Researcher: The target is ribosome-binding factor A from Chloroflexus aurantiacus: MAKHRLQQVADTMQRVLGDVIQKELKDPRVGFATVTGVEVSADLQHAKVRISVMGSPEEREAAMAALQRARGFLRKRVAEEMSYMRFVPELHLIQDTSLDYTMHMDEVFRAIQHERLVNPPKLDDEQ

The starting binder is: MLERYLKILRKLIRLFKEKRRYYRRNRKNPKEGKKVERILYILELMYRNIKRRYERERREKRR

This is the structural model for those sequences.
Amino acid sequence: MAKHRLQQVADTMQRVLGDVIQKELKDPRVGFATVTGVEVSADLQHAKVRISVMGSPEEREAAMAALQRARGFLRKRVAEEMSYMRFVPELHLIQDTSLDYTMHMDEVFRAIQHERLVNPPKLDDEQ
Amino acid sequence: MLERYLKILRKLIRLFKEKRRYYRRNRKNPKEGKKVERILYILELMYRNIKRRYERERREKRR
């Protein structure tokens, strides 16, 4: 099925992009950016790249802006690493916000200390 | 800085590994289990990324 081929492309892109971001981007504002997923369109023209960034909201916004400015370089590096493909998808960088509530330091730290007491106990009783 | 982030990530990873174990044994809430799996995956990727950078910077101080 077409989904299996798309997943293989997406997996490779995730690894290549992660490596390039970590090793080759010099902008310090990129900071701790991590590629957490890639979704490639069925026609291979577009790739949605999910990026998670650690830091304050302001730091995360600056990191995403820096990555958007580097999009052309990132696409070029993908093209070079995946030259066996006939074309390279256009990259659409989006912020992965899955960790937003876990990245509020004060709240997360308190939640960790109290997690056992607040977690719904009915799920524990039915092991 | 980097060490502080690693410390926080280690605590979060430990917490979510416990949550993962719970939801893998108790499958009444599959959507919550998938959410925990996704979060843990992201946390481990971030930890690996930051730890690699931390080790590079530490090598500059080696004596």

All structures and binding effects we discuss are predicted, not measured.

Do Y5R and K28R cost us anything in binding to the target?

Modeller: No, predicted binding holds about level. Arginine replaces an aromatic ring in the binder's first helix and a lysine in its loop. Neither design settles into a reliable pose, so there are no contacts to compare. The starting binder stays the best design so far.

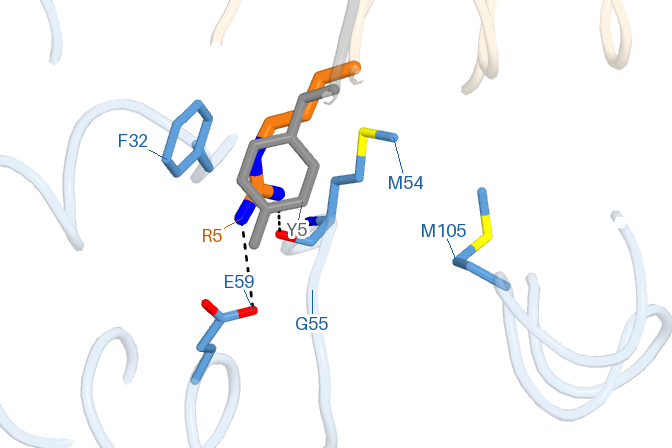
Y5R with target Phe32, Met54 and Gly55, showing the old side chain in gray, the new one in orange and target residues in blue. These views use one predicted model apiece and draw its polar contacts as dashes; some don't hold up in repeat predictions, and the text doesn't count them.

Researcher: Are K19H and R56V likely to make the binder stickier?

Modeller: No, likely less sticky. Each helix gives up a long, positive side chain for a shorter, largely uncharged one. The docking remains uncertain, so contacts cannot explain the decline.

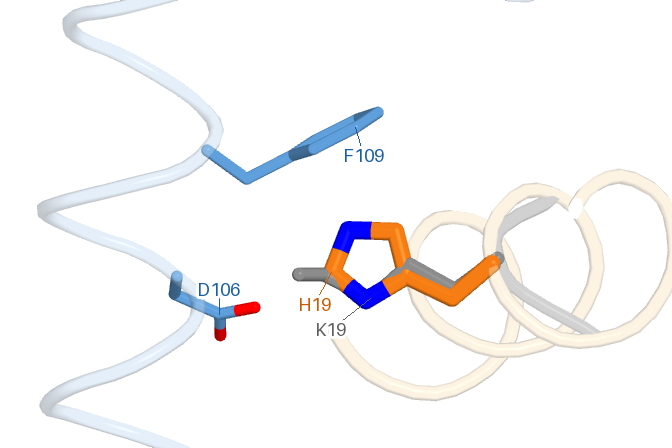
K19H with target Asp106 and Phe109, the old binder overlaid on the new pose.

Researcher: Is the effect of N29V and I39Y on affinity positive, negative, or null?

Modeller: Negative, as modelled. The loop trades a polar amide for a hydrophobic valine, and the second helix takes on a bulky ring. Again there is no dependable pose to interpret, and we keep the starting binder.

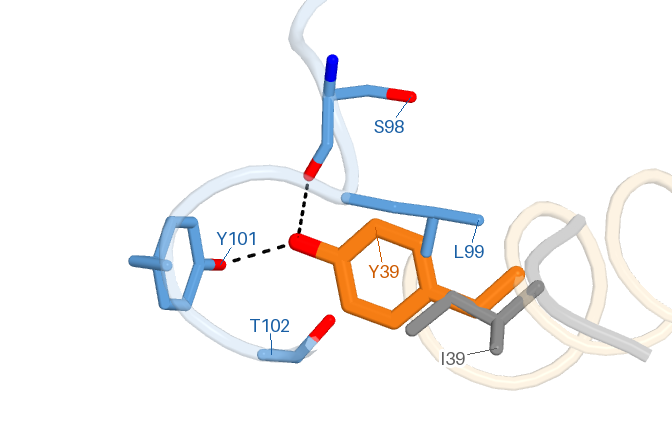
I39Y with target Leu99, Tyr101 and Thr102.

Researcher: Do we lose any binding with Y22R and N49D?

Modeller: No, this mutant gains predicted binding, and a defined pose emerges. Asp49, in the binder's second helix, hydrogen-bonds to and packs against Thr34 on a target strand. A carboxylate is a good partner for a threonine hydroxyl, so it may help anchor the helix. Arg22, in the first helix, makes no lasting contact, though the pairing leaves the credit uncertain. Both mutations carry forward into the best design so far.

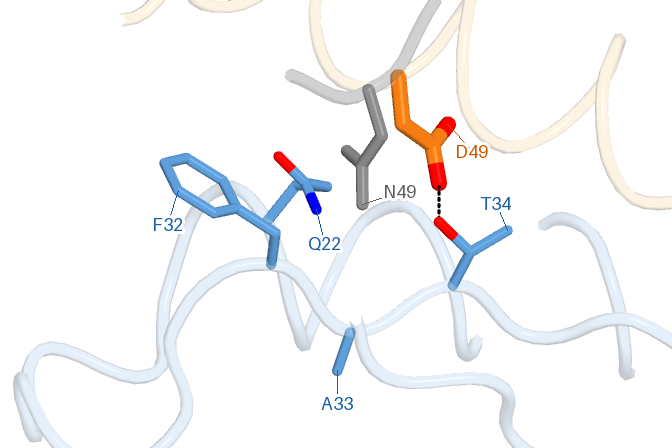
N49D with target Gln22, Phe32 and Thr34.

Researcher: Would R22F and R63Q make it stickier?

Modeller: No, it is expected to be less sticky. Neither position 22 nor the binder's last residue holds on to the target, before or after. Two positive charges go and the pose shifts, but no direct contact accounts for the loss.

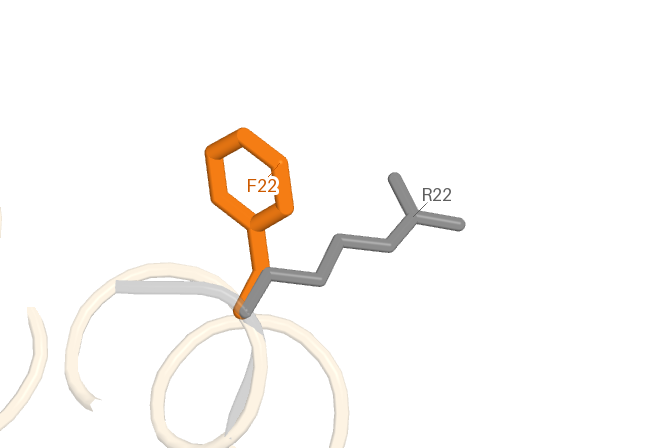
R22F, the old binder overlaid on the new pose, with no target residue close enough to draw.

Researcher: Which way do R38W and M46L move affinity?

Modeller: Sharply down in the prediction, and the pose becomes unreliable. In the second helix, Arg38 forms a salt bridge with the target's Asp96, while Met46 rests against its Thr34 and Met54. Tryptophan cannot supply that charge, and branched leucine may fit less well than flexible methionine. Either could be responsible.

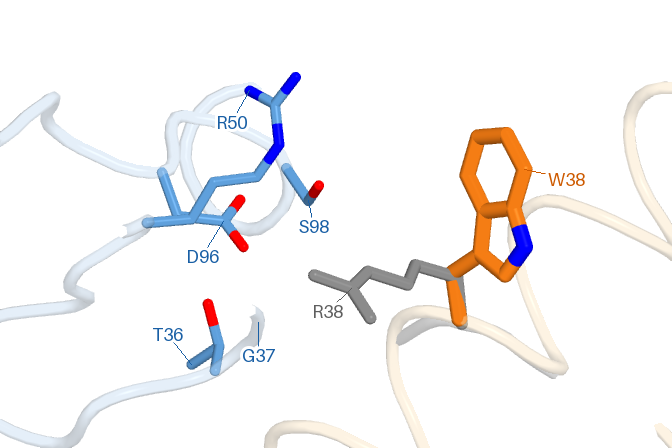
R38W with target Thr36, Arg50 and Asp96, the mutant overlaid on the earlier design's pose.

Researcher: Is there a binding cost to E32S and I42W?

Modeller: Yes, a large predicted one, and the mutant has no clear placement. The binder's Glu32 has no stable partner, but its Ile42 nestles against the target's Thr36 and Leu99. Tryptophan may be too big for that spot, although the serine could also matter, since it favors helices less than glutamate does.

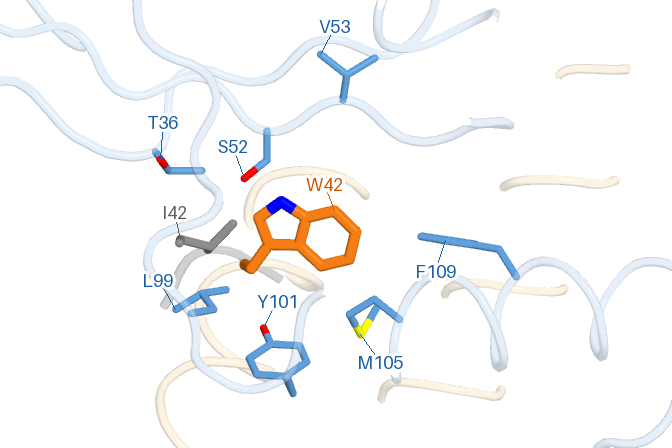
I42W with target Thr36, Ser52 and Leu99.

Researcher: Should L2M and K11R give a stickier binder?

Modeller: Yes, likely stickier. Near the start of the first helix, Met2 lies against the target's Phe32, as leucine did. Position 11 stays positive and still has no persistent contact. Methionine may adapt better to the aromatic ring, but the contacts show no clear cause. Both mutations join the best design so far.

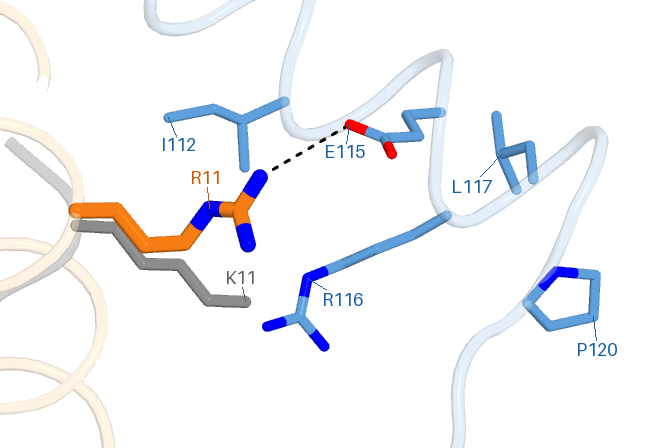
K11R with target Glu115, Arg116 and Leu117.

Researcher: Are Y5I and R56K positive, negative, or null for affinity?

Modeller: Strongly negative, by the prediction. The binder's Ile5 still meets the target's Phe32 and Met54, but without tyrosine's broad ring. In the second helix, Arg56 hydrogen-bonds to the backbone of the target's Gln22, whereas lysine only grazes the target's Lys23. The pose moves, and the binder's Asp49 stops packing against Thr34. These modest swaps seem to disturb the way both helices sit.

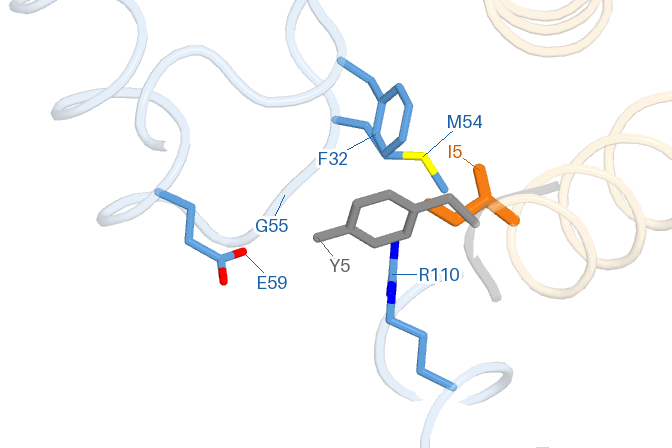
Y5I with target Phe32, Met54 and Gly55.

Researcher: Do Y5L and D49M cost us binding?

Modeller: Yes, much of the predicted binding is lost, along with any trustworthy pose. The binder gives up the Tyr5 ring against the target's Phe32 and Met54. It also loses Asp49, which hydrogen-bonds to the target's Thr34 and, through a backbone contact, to its Gln22. Methionine is a poor substitute for a polar anchor. Both aliphatic replacements of Tyr5 fare badly, which suggests the ring matters, but neither comes alone.

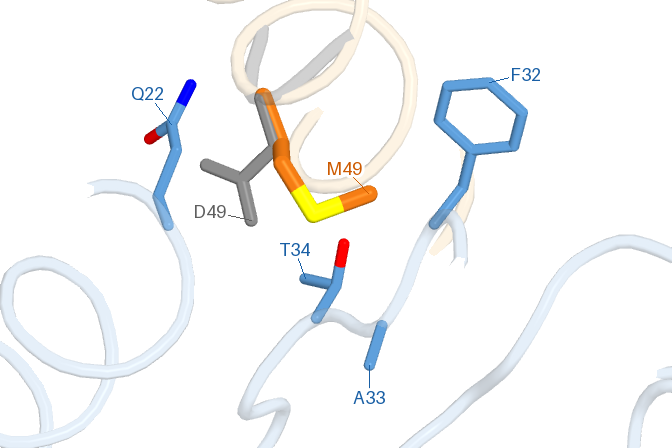
D49M with target Gln22, Phe32 and Thr34, the mutant overlaid on the earlier design's pose.

Researcher: Are L45M and I50F likely to add stickiness?

Modeller: No, the mutant is likely far less sticky. In the second helix, position 45 only brushes the target with either side chain. Phe50 keeps isoleucine's contact with the target's Phe32 and also reaches its Met54. However, the pose shifts, and the binder's Asp49 trades its backbone hydrogen bond to the target's Gln22 for simple packing. The larger ring may push the helix out of place.

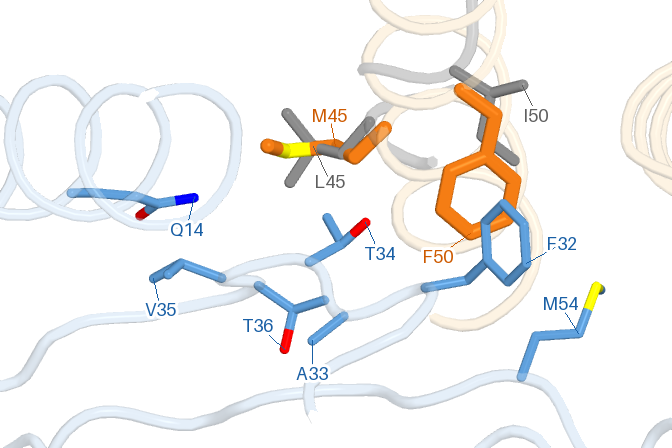
L45M and I50F with target Gln14, Phe32, Thr34 and Met54.

Researcher: What is the effect of I39N and R56K on affinity?

Modeller: Negative, as computed. The binder's Ile39 packs against Leu99 and Thr102 on a target helix. Asparagine still touches Leu99 and hydrogen-bonds to Thr102, but that may not repay the loss of a hydrophobic side chain. Lys56 again fails to make arginine's bond to the backbone of the target's Gln22. Both mutants containing R56K decline, so it is also a suspect.

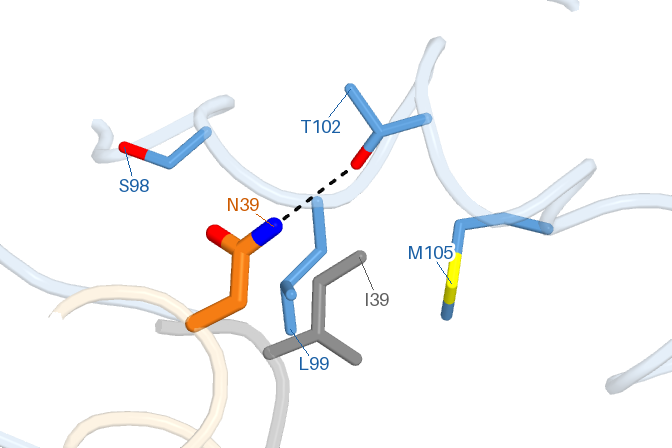
I39N with target Leu99, Thr102 and Met105.

Researcher: Does binding suffer with I42V and L43A?

Modeller: No, predicted binding improves. These second-helix residues shrink yet keep their partners: Val42 touches the target's Thr36 and Leu99, and Ala43 its Leu99. The pose adjusts, bringing the binder's Leu12 against Leu99 and its Phe16 against the target's Thr102. Less bulk may let the first helix come closer, which fits the poor result with tryptophan at 42. The gain comes even though the binder's Arg11 now lies near a like charge, the target's Arg110. This becomes the best design so far.

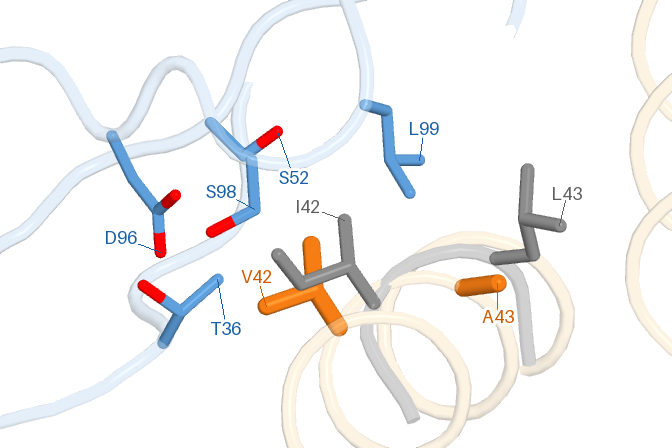
I42V and L43A with target Thr36, Ser52 and Leu99.

Researcher: Will M2Y and K19Y make the binder stickier?

Modeller: No, it is predicted to be much less sticky. In the first helix, Tyr2 keeps methionine's contact with the target's Phe32, and position 19 has no firm partner either way. The binder's Tyr41 gains a hydrogen bond to the backbone of the target's Thr36, and its Arg56 packs against the target's Gln22, but its Leu12 leaves the target's Leu99. These changes do not readily explain so large a drop.

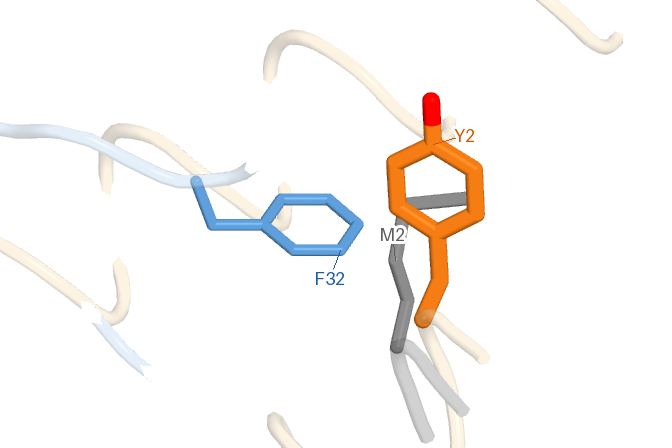
M2Y with target Phe32.

Researcher: Do R11P and E32L raise affinity, lower it, or leave it alone?

Modeller: They lower the modelled affinity. In the best design so far, Arg11 forms a salt bridge with the target's Asp106, despite the nearby Arg110. Proline removes that bridge and probably distorts the first helix, and the binder's Leu12 loses touch with the target's Leu99. Binder position 32 stays unengaged as leucine, so proline is the likelier cause.

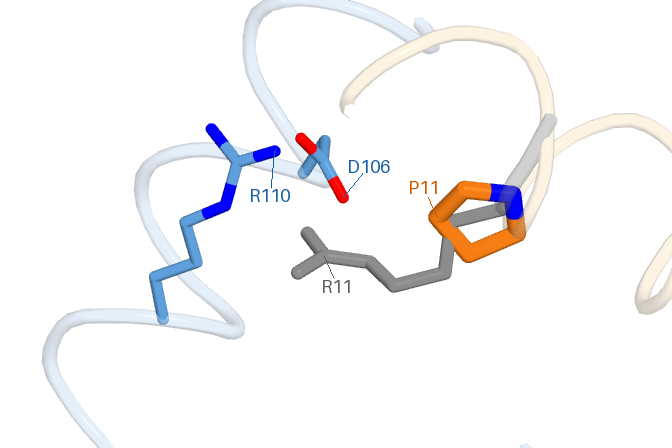
R11P with target Asp106 and Arg110.

Researcher: Do we pay anything in binding for R22F and N29Y?

Modeller: No, predicted binding rises. Neither old side chain has a regular partner. Now Phe22 lies against the target's Phe109, Ile112 and Arg116, while Tyr29, in the binder's loop, also reaches Ile112. Rings suit this largely hydrophobic stretch of target helix. The binder's Lys19 gains a salt bridge with the target's Asp106, and its Phe16 meets the target's Met105. Its Arg11 moves clear of the target's Arg110, while its Leu12 and Ile39 leave the target's Leu99.

R22F made no contact in the earlier, poorer mutant with R63Q, so its value may depend on Tyr29 or on the intervening mutations. Here both mutations are kept.

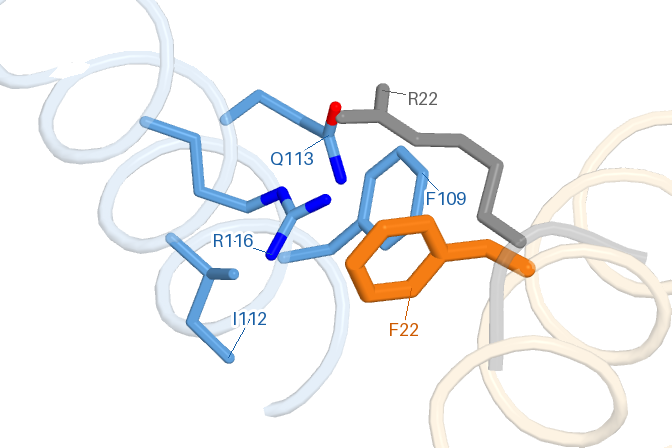
R22F with target Phe109, Ile112 and Arg116, the old binder overlaid on the new pose.

Researcher: Which design is best overall?

Modeller: That last mutant, which differs from the start by L2M, K11R, Y22F, N29Y, I42V, L43A and N49D. Its predicted binding is far better, and its modelled interface is well defined. Its sequence is: MMERYLKILRRLIRLFKEKRRFYRRNRKYPKEGKKVERILYVAELMYRDIKRRYERERREKRR

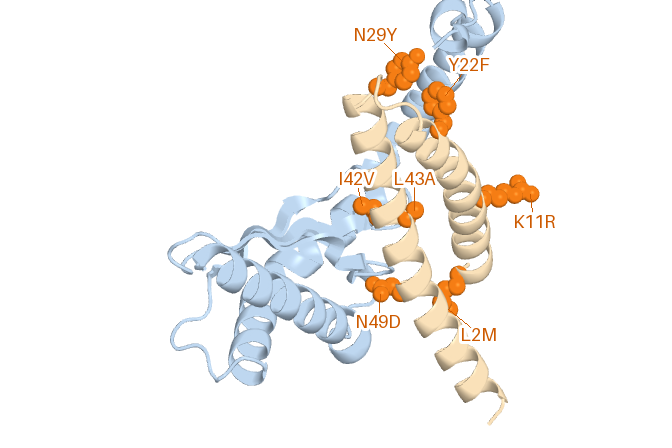
The whole final complex, with the target pale blue, the binder pale orange and side chains that differ from the start as orange spheres.

Researcher: What does this target want from a binder?

Modeller: The predictions favor covering two hydrophobic patches. The target's Phe32 and Met54 take the binder's Met2, Tyr5, Met46 and Ile50. The target helix from Thr102 to Arg116 takes hydrophobic Ile39 and aromatic rings at binder positions 16, 22, 23 and 29. Between these patches, small side chains at binder positions 42 and 43 appear to suit the area around the target's Leu99.

They also favor matched polar partners: the binder's Asp49 with the target's Thr34, Arg38 with the target's Asp96, and Lys19 with the target's Asp106. They lean against bulky rings at binder positions 2, 42 and 50, aliphatic replacements for Tyr5, lysine at 56, proline within the first helix, and removing those polar anchors. Since every mutant changes two residues, these preferences for individual positions remain inferences.